Shaping a nanobody against ferrous iron transport protein A

A phenylalanine, set in a loop between a proline and a glycine, marks the site on ferrous iron transport protein A from Bacillaceae that this nanobody was modelled to cover. No experiment supports the structures or binding outcomes described here; all were computed.

Target: MELTVGQRLKINRVEDGNRMLKRRLLDFGLIEGAVITIQQILPFGGPLILEYEGTTIGMRQSDIKILHMESI

Starting nanobody: QVQLVESGGGLVQAGGSLRLSCAASGLTVSNNALGWFRQAPGKEREFVAAIFRNGITEYADSVKGRFTISRDNSKNTQYLQMNSLKPEDTAVYYCAAFANPGARSYTTKEYWGQGTQVTVSS

Modelled complex:
Amino acid sequence: MELTVGQRLKINRVEDGNRMLKRRLLDFGLIEGAVITIQQILPFGGPLILEYEGTTIGMRQSDIKILHMESI
Amino acid sequence: QVQLVESGGGLVQAGGSLRLSCAASGLTVSNNALGWFRQAPGKEREFVAAIFRNGITEYADSVKGRFTISRDNSKNTQYLQMNSLKPEDTAVYYCAAFANPGARSYTTKEYWGQGTQVTVSS
Repeated sequence: MELTVGQRLKINRVEDGNRMLKRRLLDFGLIEGAVITIQQILPFGGPLILEYEGTTIGMRQSDIKILHMESI
Repeated sequence: QVQLVESGGGLVQAGGSLRLSCAASGLTVSNNALGWFRQAPGKEREFVAAIFRNGITEYADSVKGRFTISRDNSKNTQYLQMNSLKPEDTAVYYCAAFANPGARSYTTKEYWGQGTQVTVSS
């Protein structure tokens, strides 16, 4: 899945097997059904910035892979 | 208009420290995501560190625990403190700012400095 700035995404599933990352996402409320917006994607392997319900969350691009999302 | 000017690069022995500065004009460092990137000879430019508007920081794995990004809003300047330097840290270091005009705008403008050379000798 390619991500673009301004894209709205719904989280369909969070992958098992990365318990620590999953716990951090739960602390922000990033669970199945959550809708996020991509605000920024830093270049050259940099992190991305997403927004969820007024909260800004920085996330490594390698970490986003555990989120199975669909564009909406 | 927007200018980012890096300083503080130079030659240092392995294990040493350097502090890079990036003075901004034409934009406010506290309103934007800020970052440091580097490019070694024959390699692609790569991410080093970022500090976001809310103060959250992120680092490349290769520098985590050794480098610290920060900002001083009163001087409109961002910094990269580089400790425990290794020869593989040798590169041109670029500061950057990533601006979104207006609230909730998704159009991001990238601003880059001209780069400062860091050379770490063994």

Residues are numbered sequentially along each chain, without an antibody numbering scheme. The nanobody's framework residues F37, R45 and W112 surrounded that phenylalanine, target F44, while binder F47 hydrogen-bonded to it backbone to backbone. CDR2 and CDR3 met the neighbouring strands, and binder E58 and D61 formed salt bridges with target R60. Each candidate carried swaps in the nanobody and was compared with the baseline, the best design up to that point.

The E110I mutant, altered in CDR3, was expected to bind less avidly than the baseline. The glutamate had only grazed target P43, whereas isoleucine rested against it. Such nonpolar contact is usually favorable, so the contacts did not explain the loss.

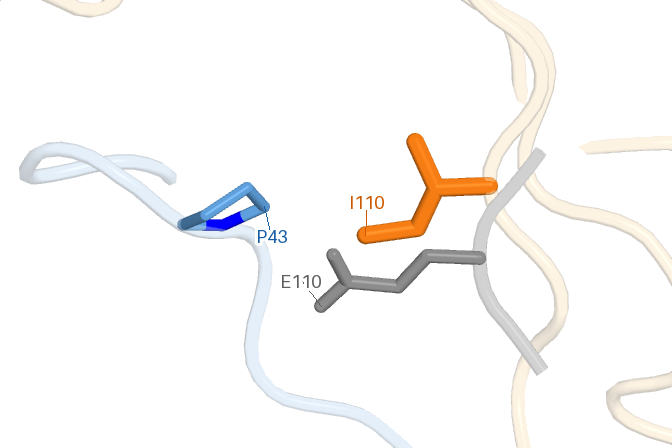
E110I beside target P43, with the old side chain gray, the new one orange and target residues blue. Throughout, dashed lines are the polar contacts of just the one model drawn; some don't hold up in repeat predictions, and the text doesn't count them.

F98N, also in CDR3, was predicted to reduce affinity. The phenylalanine had lain against target L42 and P43, its backbone hydrogen-bonded to target Q40. The variant could not be placed reliably, but a small polar amide would probably cover that nonpolar patch poorly.

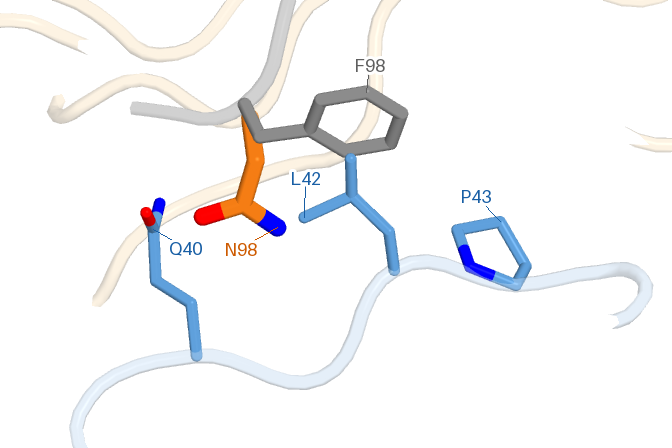
F98N laid onto the earlier pose, with target Q40, L42 and P43.

With F98Y, the modelled complex formed less readily. Tyrosine kept the ring and added only a hydroxyl, yet its placement was again uncertain. The surroundings of target L42 and P43 may tolerate neither extra length nor polarity.

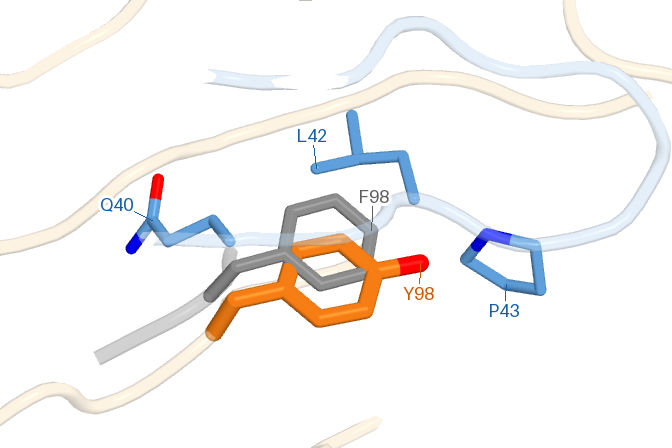
F98Y with target Q40, L42 and P43.

After N54D in CDR2, the binder was predicted to hold on about as tightly as the baseline. The asparagine's hydrogen bond to the backbone of target T56 gave way to glancing contact with target F28 and T56, and binder Y106 left target Q39. That bond was apparently dispensable, but the swap was not kept.

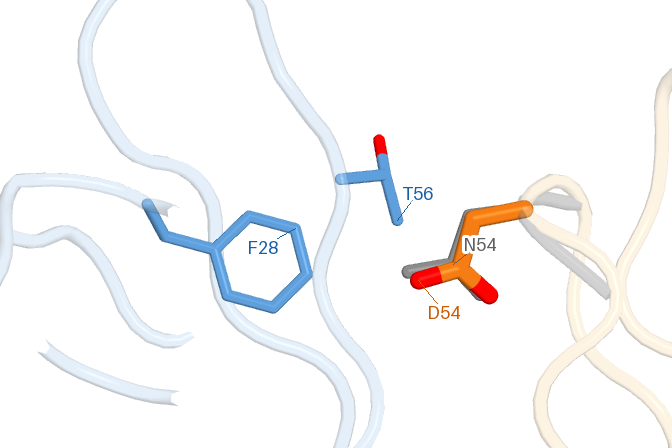
N54D near target F28 and T56, with the old binder laid onto the new pose.

The F52I mutant, another CDR2 candidate, was expected to bind more avidly than the baseline. The ring had leaned on target P47 and I49. Isoleucine kept I49 and reached target T56, while binder A50 took over contact with P47. A smaller, branched hydrophobe seemed to let the surfaces settle together. This became the baseline.

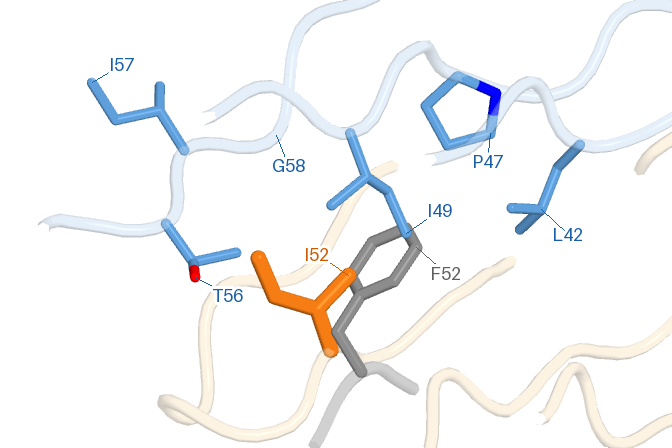
F52I among target P47, I49, T56 and their neighbours.

F98Y, on this new background, was predicted to reduce affinity sharply. Tyrosine still met target L42 and P43, but the backbone hydrogen bond to target Q40 disappeared and binder W112 lost P43. The hydroxyl may have displaced a closely fitted group of residues.

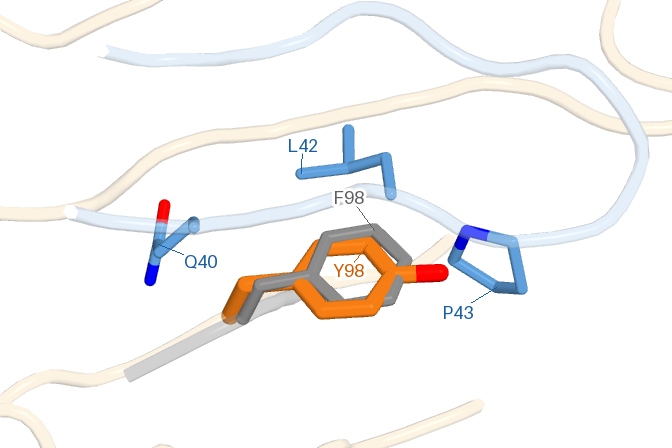
F98Y on the F52I background, with target Q40, L42 and P43.

With E110L, the modelled complex formed far less readily. Leucine, like glutamate, only brushed target P43, while binder A50 lost target P47 and binder W112 lost P43. As with isoleucine, removing the charge for a hydrophobe brought no benefit, and here the fit seemed disturbed elsewhere.

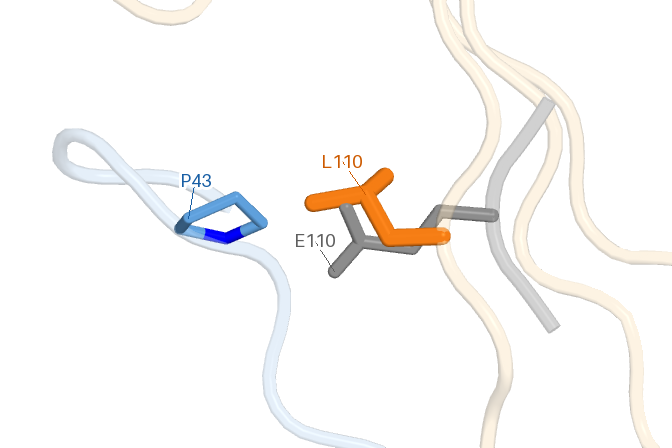
E110L beside target P43.

After I56S in CDR2, the binder was predicted to hold on more tightly than the baseline. The isoleucine had skimmed target F28, T56 and G58, and serine made no lasting contact. No new interaction explained the gain, though a small polar residue may suit a spot where a hydrophobe finds little to bury itself against. The swap joined F52I in the baseline.

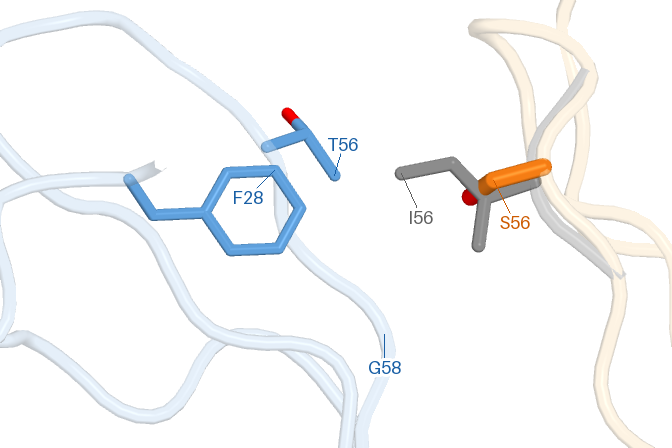
I56S near target F28, T56 and G58.

The A33R mutant, altered in CDR1, was expected to bind far less avidly than the baseline. Alanine had sat just within reach of target Q40 and I49. The variant had no dependable placement, so crowding by the long, charged arginine was only a plausible explanation.

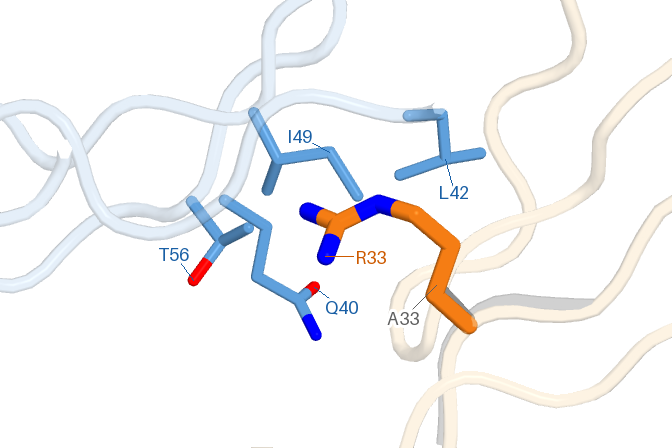
A33R laid onto the earlier pose, with target Q40, L42, I49 and T56.

Y59L in CDR2 was predicted to preserve affinity. Either side chain lay at the fringe of target R60. Elsewhere, binder R53 gained a hydrogen bond to target T56 and binder E58 lost target M59, changes that may have offset each other. The baseline stood.

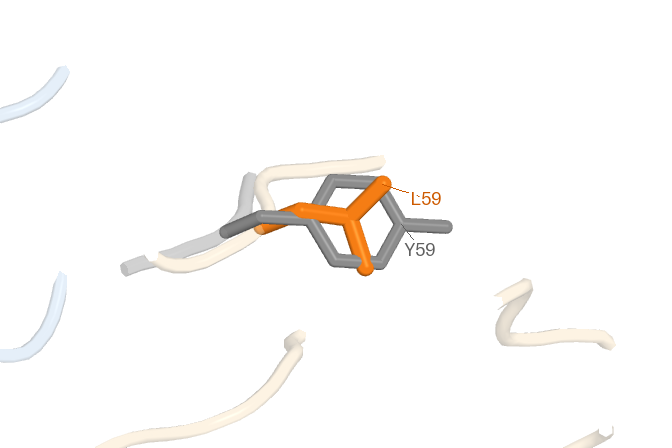
Y59L, with no target residue close enough to be drawn.

With E58I+T108K, in CDR2 and CDR3 respectively, the modelled complex formed more readily. By then binder E58 was salt-bridged to target R24 and lay against target P47, G58 and M59. Isoleucine gave up the bridge and nestled against P47, G58 and R60. Binder T108 had grazed target Q39 and Q40, and lysine found no stable partner.

CDR3 contacts also shifted. Binder A99 gained a backbone hydrogen bond to target Q40, P101 came against the same residue, and Y106 released target V5, G6 and T37. Either the nonpolar fit at position 58 or this rearrangement could have helped, and neither swap was tested alone. Both entered the baseline.

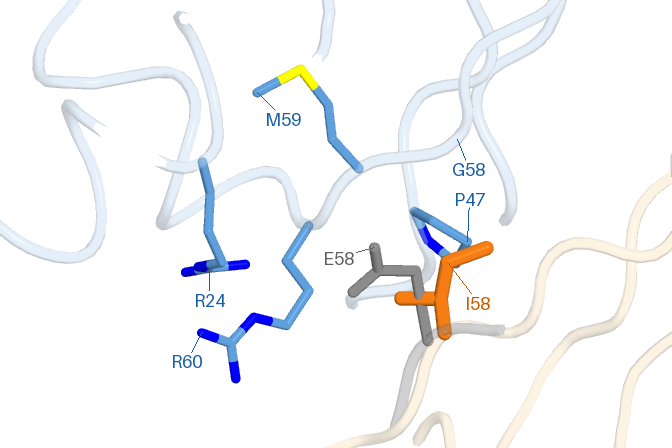
E58I, from E58I+T108K, with target R24, P47, G58, M59 and R60.

After A33F, the binder was predicted to hold on much more loosely than the baseline. The ring pressed against target Q40 and I49, which alanine had scarcely reached. Binder F98 gained Q40 and P101 moved from Q40 to target V5, while binder I58 lost target R60. As suspected for arginine, bulk here may have pushed the partners out of register despite the new contacts.

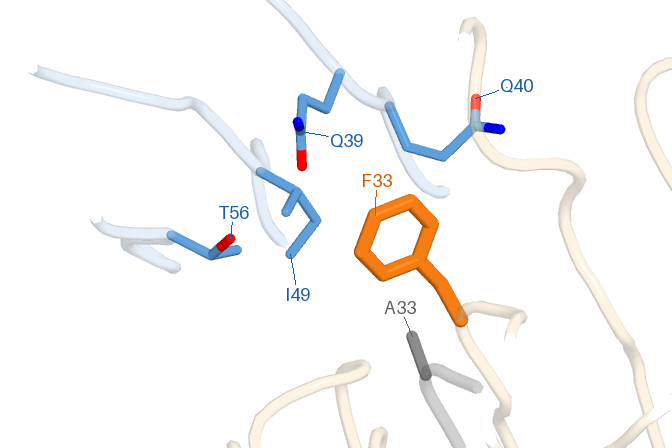
A33F with target Q39, Q40, I49 and T56.

The A33S+F98L mutant was expected to bind far less avidly than the baseline. Serine added a hydrogen bond to target Q40. Leucine touched target Q40 and L42 but gave up the ring's contact with P43, and binder I58 lost target R60. Losing F98 was a plausible cause given the earlier candidates, although serine could not be cleared.

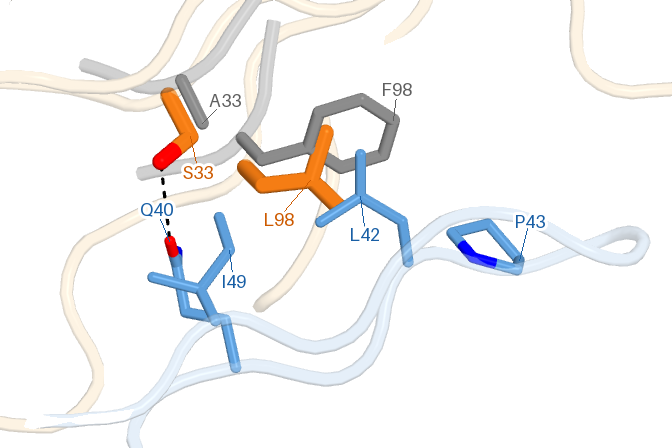
A33S+F98L with target Q40, L42, P43 and I49.

R53S in CDR2 was predicted to preserve affinity. Neither residue engaged the target consistently, which suggested that the arginine's length and charge contributed little. The baseline was unchanged.

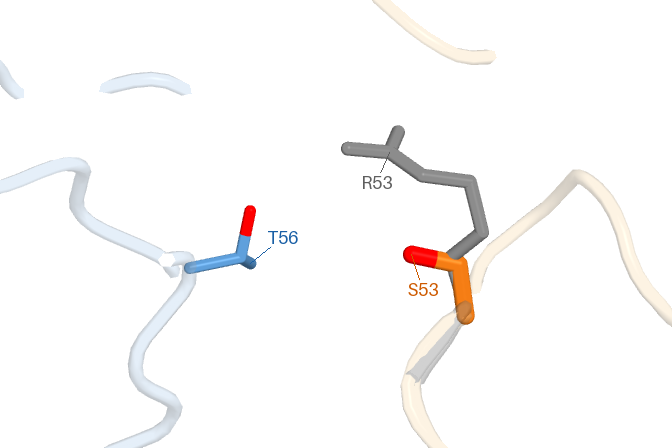
R53S near target T56.

With I52V+P101V, the modelled complex formed less readily. Valine at position 52 kept target I49 and added T56. In CDR3, valine abandoned the proline's contacts with target Q39 and Q40, and binder A99 lost its backbone hydrogen bond to Q40. The rigid proline may have held that loop in place, but the two effects were not separated.

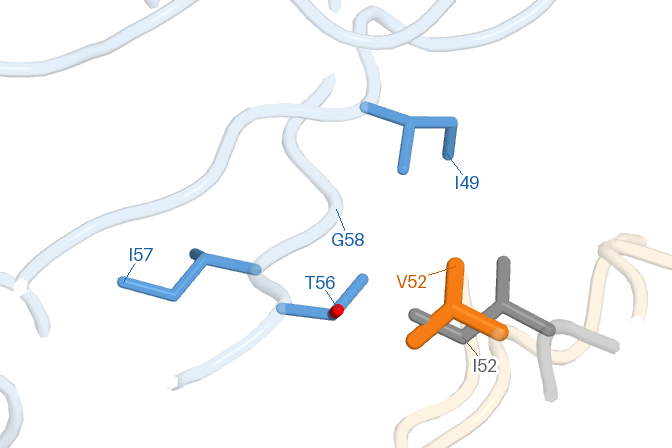
I52V, from I52V+P101V, with target I49, T56, I57 and G58.

After I58E+E110Y, the binder was predicted to hold on more loosely than the baseline. Glutamate restored the salt bridge to target R24 and kept P47, but lost target G58 and R60. Tyrosine lay against target P43 and hydrogen-bonded to the backbone of target I41. These polar gains evidently did not compensate, and either swap could have been responsible.

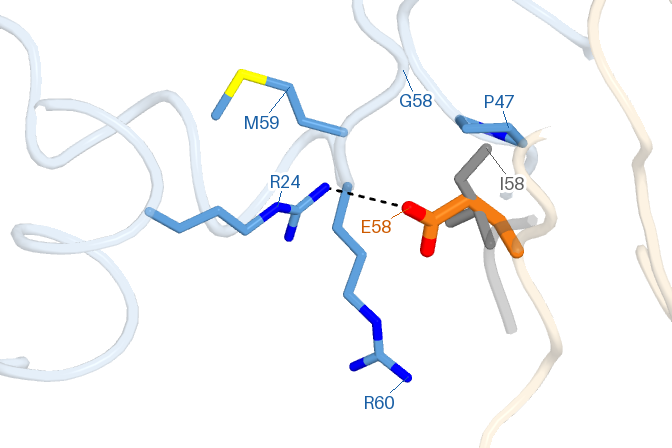
I58E, from I58E+E110Y, with target R24, P47, G58, M59 and R60.

The best design therefore carried F52I+I56S+E58I+T108K. Its interface was modelled with confidence, and it was predicted to bind far better than the starting nanobody.

Final nanobody: QVQLVESGGGLVQAGGSLRLSCAASGLTVSNNALGWFRQAPGKEREFVAAIIRNGSTIYADSVKGRFTISRDNSKNTQYLQMNSLKPEDTAVYYCAAFANPGARSYTKKEYWGQGTQVTVSS

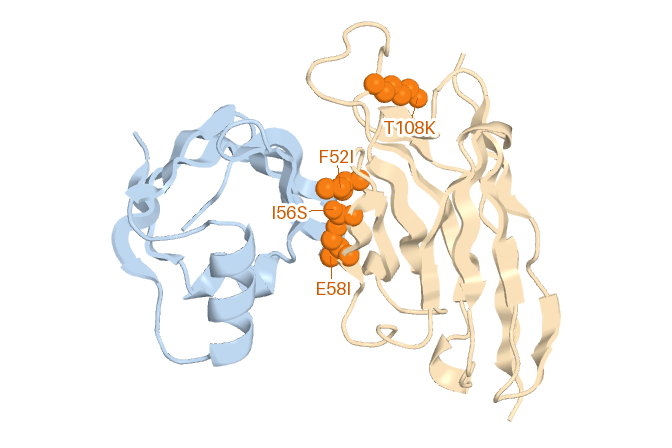
The final complex, with the target pale blue, the binder pale orange and the side chains that differ from the start as orange spheres.

The predictions favored a binder that cradled the target's P43–P47 stretch with F37, R45, F47 and W112 and paired D61 with target R60, although these positions were never varied. They favored phenylalanine at binder position 98, over target L42 and P43, and compact nonpolar side chains along target P47 and I49, supplied by binder A50, I52 and, less certainly, I58. The best design also met target Q39 and Q40 with binder P101 and the A99 backbone.

A small polar residue suited binder position 56, while positions 53, 54 and 59 tolerated the swaps tried. The predictions argued against bulk at position 33, against replacing F98, even with tyrosine, and against trading E110 for an aliphatic residue. An added contact or hydrogen bond was no assurance of better predicted binding, particularly when established contacts were lost with it.